# Designing a nanobody against a PAS domain protein

The target is a PAS domain-containing protein from Oscillatoriales: MYPSYIAGTDQLYPDDNLPLERAWRGESVVVDDIEVHQPDRIIPVEARARPIHDAHGNITFAITTFQDINERQKAEA

The starting nanobody, numbered sequentially along its chain: QVQLQESGGGLVQAGGSLRLTCALSERTDSINALGWFRQPPGKEREFVASLRTSSGSTHYTDSVKGRFTISRDNAENTLYLQMNSLKTEDTAVYYCAAYEYLDPNTFIQRGYWGQGTQVTVSS

Predicted complex (target, then binder):
């Protein structure tokens, strides 16, 4: 959808390292090094991603959520 | 519902090669990733290789890089895993998987899985 960058840089976030990609490969991750570039603004996000396993060990879902952390980062500065 | 069926497993000597095939029951435009996983004896299932359908880009776990190649034939609706230079630690049940987006706002992907095919590498 919108491109993601490594926070504080102009480098595109590596596809293989995207939280959703890590999740369906079996990793549970929380990262805050992502900035989403929309046409009119840059949004720093915390991404949480995890797999959901069934009883057979199949990863039946992989879920990634994003939270805008701009206000948290301003308060911490 | 997409059904997946693996084939091509078997017994092979170390240093040998096998090609696994995964037939998908139908083409679906919503499938955005295809992959292979394996479950070694007495261990949890682990990721092996993946292919993104939009770009064709691939990803491999470190232990198989340079030895395994994931590919697909879109016309035949088939995913492949070419396994070369096989080692005894490659012994596992191999599963194919296909993932599709269900909710782009929260980036939820649903996975469809095959029943697995046994690969046994003897010394």
């Amino acid at each position: 959808m919108y491109p993601s960058y490594i926070a504080g840089t102009d480098q595109l976030y590596p596809d293989d390292n995207l939280p959703l990609e890590r999740a369906w490969r079996g990793e549970s991750v929380v990262v805050d090094d992502i900035e989403v570039h929309q046409p009119d603004r840059i949004i720093p996000v915390e991404a949480r991603a995890r797999p959901i396993h069934d009883a057979h060990g199949n990863i039946t879902f992989a879920i990634t959520t994003f939270q805008d952390i701009n206000e948290r980062q301003k308060a911490e500065a | 519902q997409v059904q997946l069926q693996e084939s091509g497993g078997g017994l092979v000597q170390a240093g040998g090669s096998l090609r696994l095939t995964c037939a998908l029951s139908e083409r679906t435009d919503s499938i955005n990733a295809l992959g292979w996983f394996r479950q070694p004896p007495g261990k949890e299932r682990e990721f092996v290789a993946s292919l993104r359908t939009s770009s064709g880009s691939t990803h491999y776990t470190d232990s198989v890089k340079g030895r395994f190649t994931i590919s697909r034939d879109n016309a035949e609706n088939t995913l492949y895993l070419q396994m070369n230079s096989l080692k005894t630690e490659d012994t596992a049940v191999y599963y194919c998987a296909a993932y599709e987006y269900l909710d782009p706002n929260t980036f939820i992907q649903r996975g469809y899985w095959g029943q697995g095919t046994q690969v046994t590498v003897s010394s």

The target's site includes helical residues (Asp15, Asp16, Leu20, Glu21, Trp24, Arg25), a loop (His56 to Ile59) and a strand (Thr60 to Phe66). Every structure and every verdict on binding here comes from computation, not measurement. Each variant applies swaps to the parent, the best nanobody so far.

## CDR3 against the strand and helix

Q: Ile108 packs against target Ile63, and Gly111 makes a backbone hydrogen bond with target Thr60. What does Ile108Ser+Gly111Tyr do?

A: Predicted affinity decreases sharply, and no reliable pose emerges. Serine may give up hydrophobic contact, or tyrosine may crowd the paired backbones.

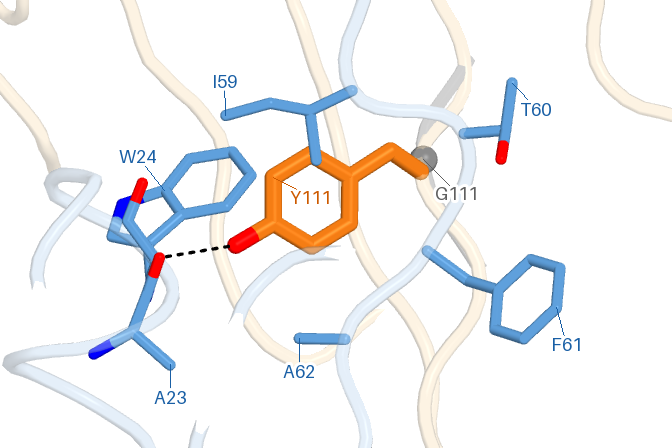
Gly111Tyr near target Trp24 and Ile59 to Ala62, with the old side chain gray, the new orange and target residues blue. Here and below, any dashes link polar atoms that lie close in one sampled model; the description keeps to bonds found in a majority of the models.

Q: Tyr99 lies against target Trp24 and hydrogen-bonds to the backbone of target Ile59. How does Tyr99Glu fare?

A: It is predicted to be severely damaging, with placement uncertain. A charged carboxylate is probably a poor substitute for a ring beside tryptophan.

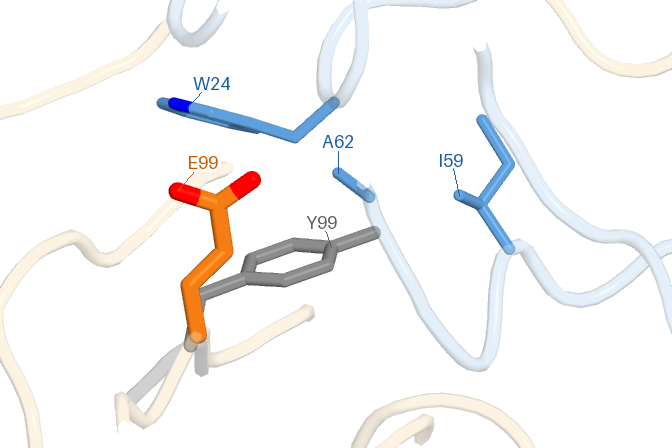
Tyr99Glu overlaid on the parent's pose, with target Trp24, Ile59 and Ala62.

Q: Tyr101 touches target Leu20, and Ile108 meets target Ile63. What about Tyr101Phe+Ile108Trp?

A: Predicted binding is far weaker, without a dependable structure. The missing hydroxyl or tryptophan's bulk could be responsible.

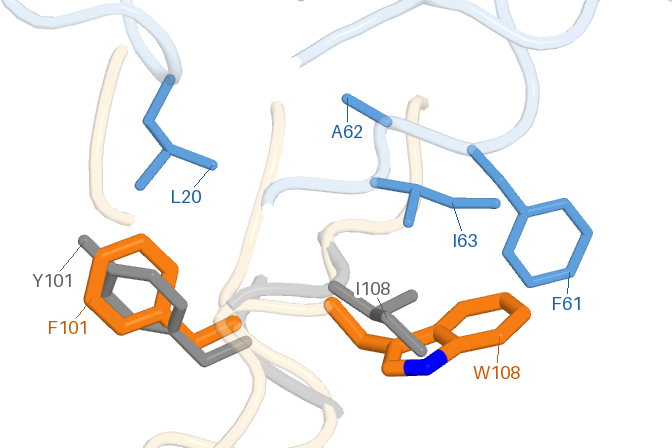
Tyr101Phe+Ile108Trp with target Leu20 and Phe61 to Ile63.

Q: What happens when that contact with target Leu20 is changed alone, by Tyr101Val?

A: The swap is expected to hurt, and the pose is unresolved. Valine is hydrophobic but may lack tyrosine's reach.

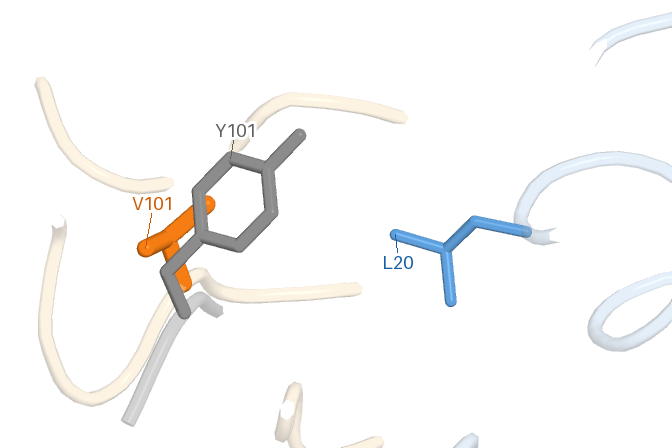
Tyr101Val beside target Leu20.

Q: Thr58 in CDR2 grazes target Asp16, while Tyr99 contacts target Trp24 and Ile59. What follows from Thr58His+Tyr99Leu?

A: The pair is predicted to destabilize the complex greatly, leaving no trustworthy arrangement. Leucine may fit Trp24 less well than a flat ring, though histidine could share the blame.

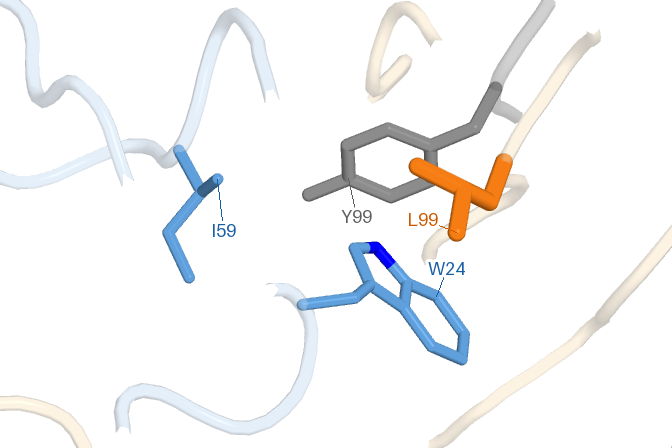
Tyr99Leu with target Trp24 and Ile59.

Q: Leu102 rests on target Phe61. Phe107 packs against target Phe66 and pairs its backbone with target Thr64. How does Leu102Met+Phe107Glu compare?

A: Predicted affinity decreases, and the docking is uncertain. Losing the aromatic contact seems likelier to matter than the mild methionine swap, but neither is isolated.

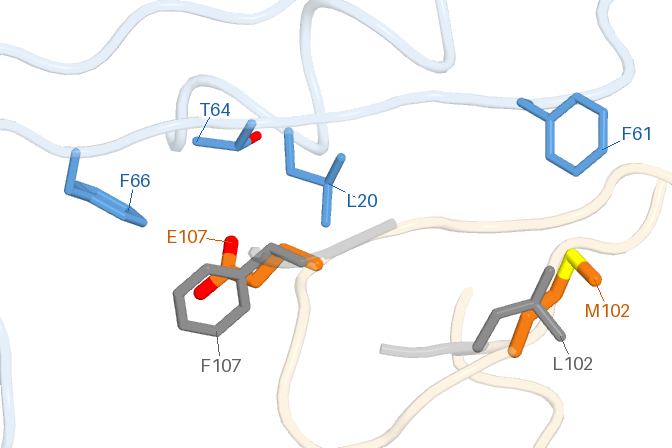
Leu102Met+Phe107Glu with target Leu20, Phe61, Thr64 and Phe66.

Q: Arg110 leans on target Phe61, and Gly111 bonds to the backbone of target Thr60. What does Arg110Leu+Gly111His bring?

A: It is expected to hurt badly, and no convincing pose appears. Histidine may not fit where glycine sits, or leucine may cover Phe61 less well.

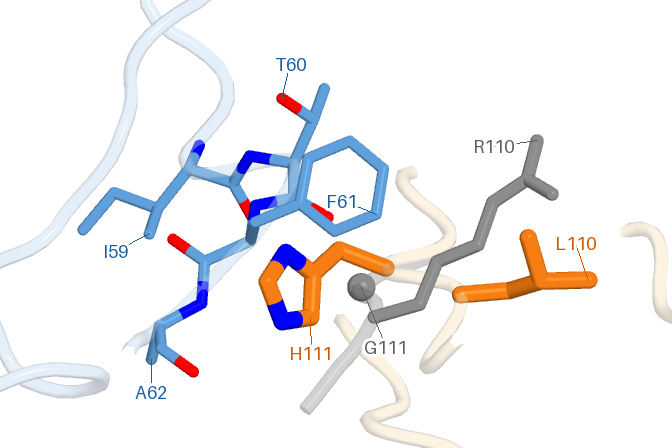
Arg110Leu+Gly111His overlaid on the parent's pose, with target Ile59 to Ala62.

## CDR1 and CDR2 around target Trp24

Q: In CDR1, Ala33 packs against target Trp24, which Leu34 only brushes. What is the effect of Ala33Leu+Leu34Phe?

A: Predicted binding is weaker, with no clear placement. Larger side chains may crowd the tryptophan or disturb the nanobody's own packing.

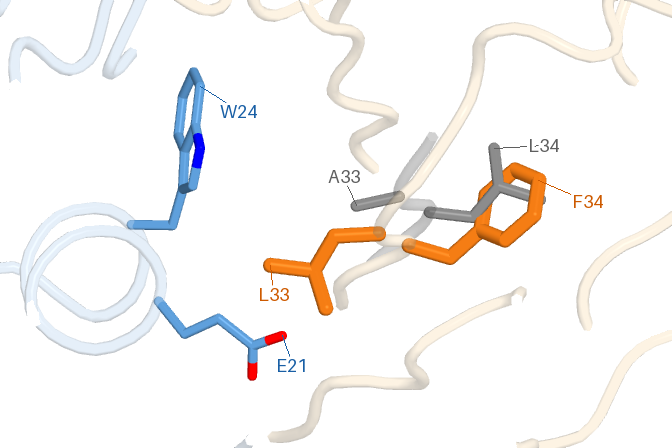
Ala33Leu+Leu34Phe with target Glu21 and Trp24.

Q: Ser50 in CDR2 also borders target Trp24, while Leu102 contacts target Phe61. How does Ser50Asn+Leu102Asp do?

A: This variant is predicted to be damaging, and its geometry is unreliable. Asparagine may be too large, or aspartate too polar for a phenyl ring.

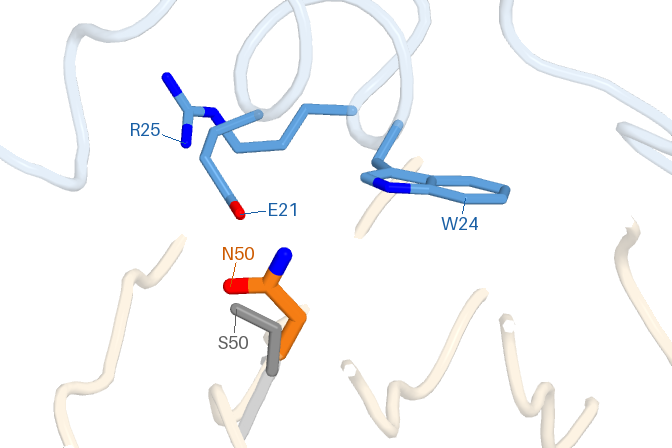
Ser50Asn with target Glu21, Trp24 and Arg25.

## CDR3 along the strand

Q: Phe107 and Gly111 pair with the target's backbone at Thr64 and Thr60, and Phe107 also meets target Phe66. What about Phe107Asp+Gly111Ala?

A: Predicted affinity decreases steeply, with no credible pose. Aspartate removes a ring, and even alanine's methyl might obstruct the strand pairing.

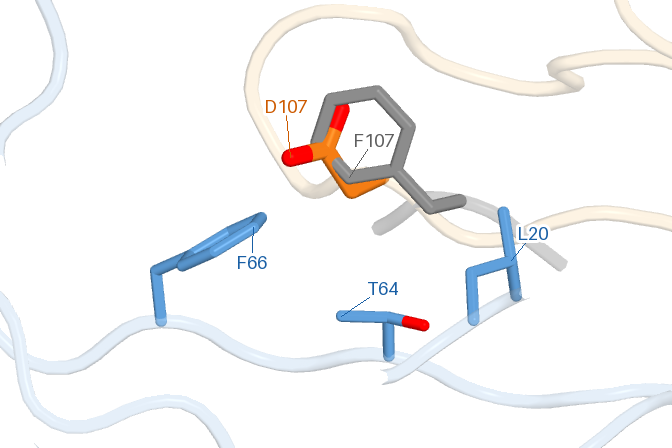
Phe107Asp with target Leu20, Thr64 and Phe66.

Q: What does Leu102Ile do where leucine touches target Phe61?

A: It is predicted to be tolerated, with about the same binding, and the parent stays. Isoleucine keeps the contact, probably because its size and hydrophobicity are similar. Elsewhere, binder Arg45 gains contact with target Gly57.

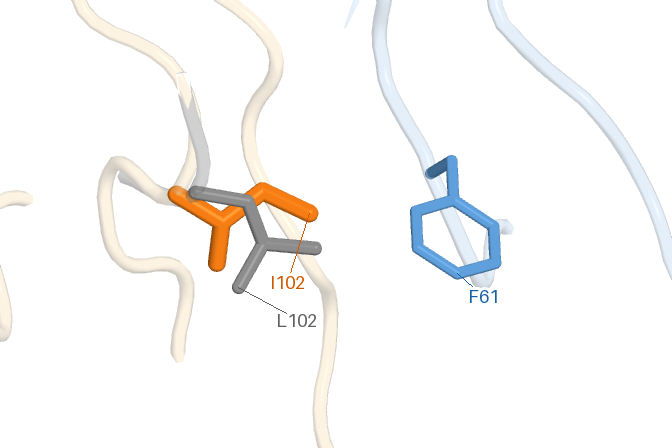
Leu102Ile beside target Phe61.

Q: Thr106 skims target Thr64. Gln109 packs against target Leu20 and pairs its backbone with target Ala62. What comes of Thr106Gly+Gln109Ala?

A: Predicted affinity increases greatly, making this the new parent. Ala109 keeps the backbone bond but loses the Leu20 contact, while Gly106 just grazes Leu20. Binder Tyr101 gains a hydrogen bond to target Glu21, Tyr99 shifts its bond from target Ile59 to the backbone of target Trp24, and Arg45 meets target Gly57. Smaller residues may let CDR3 settle better, though neither swap can take sole credit.

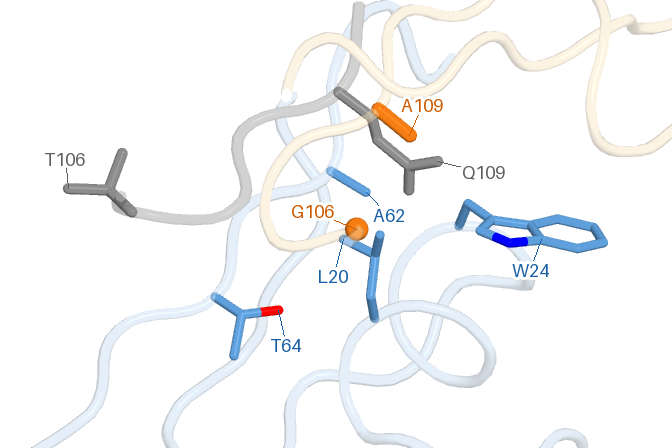
Thr106Gly+Gln109Ala with target Leu20, Trp24, Ala62 and Thr64.

## The aromatic positions of CDR3 and their neighbors

Q: Tyr101 now contacts target Leu20 and Glu21, and Gly111 still bonds to target Thr60. How does Tyr101His+Gly111Glu fare?

A: It is predicted to destabilize the complex severely, leaving the pose in doubt. Histidine may fall short of Glu21, and glutamate adds bulk and charge beside the strand.

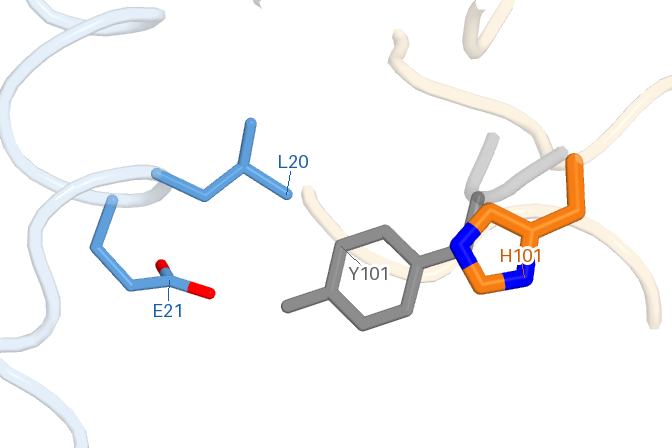
Tyr101His overlaid on the parent's pose, with target Leu20 and Glu21.

Q: Tyr99 packs against target Trp24 and hydrogen-bonds to its backbone. What does Tyr99Phe change?

A: The swap is expected to help and joins the parent. Phe99 keeps the packing without the hydrogen bond. Binder Tyr101 gains a bond to target Trp24 and Gly106 one to target Thr64, while Leu102 leaves target Phe61. Taken with the glutamate and leucine variants, this suggests the ring matters and the hydroxyl is dispensable.

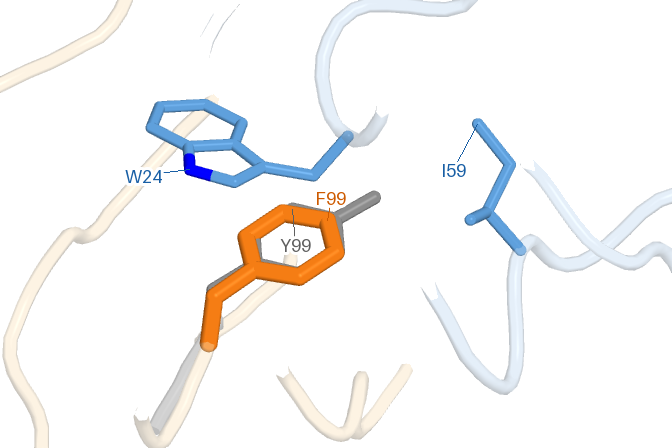
Tyr99Phe with target Trp24 and Ile59.

Q: Phe99 lies against target Trp24. Ala109 pairs with target Ala62 and, in this parent, touches target Leu20. What about Phe99Glu+Ala109Asn?

A: Predicted binding is much weaker, and no firm pose results. Glutamate at 99 was already predicted to hurt alone, so asparagine's share is unknown.

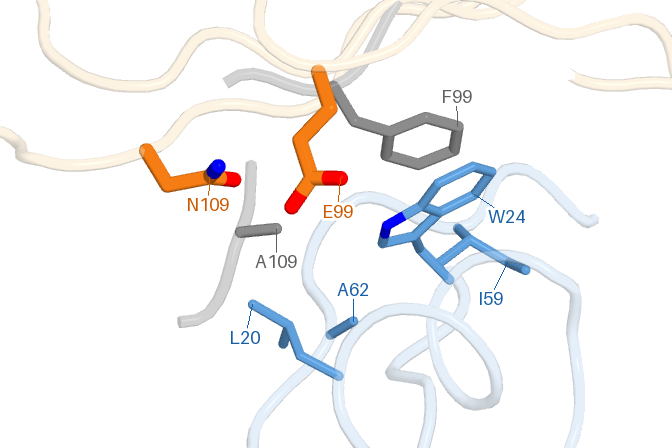
Phe99Glu+Ala109Asn overlaid on the parent's pose, with target Leu20, Trp24, Ile59 and Ala62.

Q: Phe107 still contacts target Thr64 and Phe66. What does Phe107Tyr do?

A: Predicted affinity is essentially unchanged, and the parent is kept. Tyrosine preserves both contacts, so the shared ring is probably what counts.

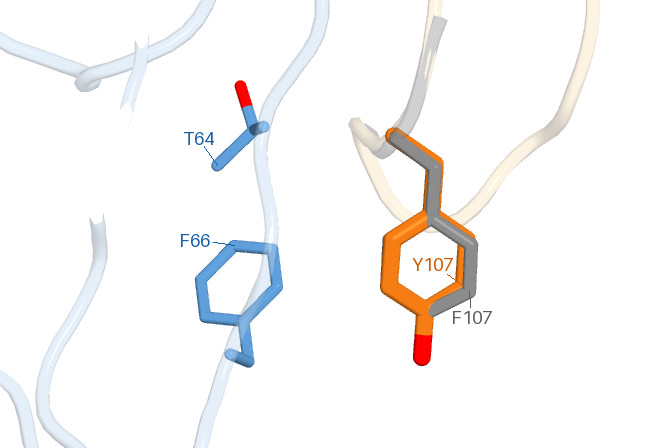
Phe107Tyr with target Thr64 and Phe66.

## The whole interface

The best design carries Tyr99Phe+Thr106Gly+Gln109Ala and has a confidently modelled interface, with predicted binding far stronger than at the start: QVQLQESGGGLVQAGGSLRLTCALSERTDSINALGWFRQPPGKEREFVASLRTSSGSTHYTDSVKGRFTISRDNAENTLYLQMNSLKTEDTAVYYCAAFEYLDPNGFIARGYWGQGTQVTVSS

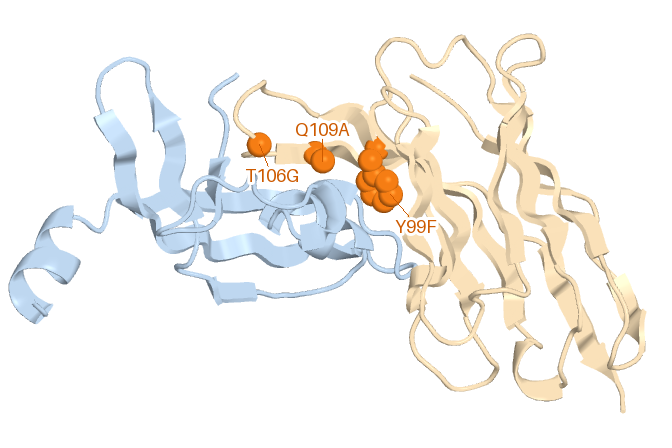
The final complex, target pale blue and binder pale orange, with side chains that differ from the start as orange spheres.

The predictions favor a CDR3 that runs along the target's strand, with binder positions 107, 109 and 111 pairing backbones with target Thr64, Ala62 and Thr60. They favor small residues at 106 and 109, tested together, and keeping Gly111, although it was never swapped alone.

The preferred binder side chains are phenylalanine at 99 against target Trp24, tyrosine at 101 for target Leu20, Glu21 and Trp24, and either ring at 107 against target Phe66. Leucine or isoleucine serves at 102. Binder Ile108 and Arg110 cover target Ile63 and Phe61. Untested binder contacts complete the model: Arg52 forms salt bridges with target Asp15 and Glu21, His59 bonds to target Asp16, Phe37 and Phe47 flank target Arg25, and Arg45 and Trp113 hold the target's loop.

The predictions argue against glutamate at binder position 99 and valine at 101. Less certainly, since the evidence comes from paired swaps, they disfavor acidic residues at 102 or 107, serine or tryptophan at 108, and added bulk at 33, 50 or 111.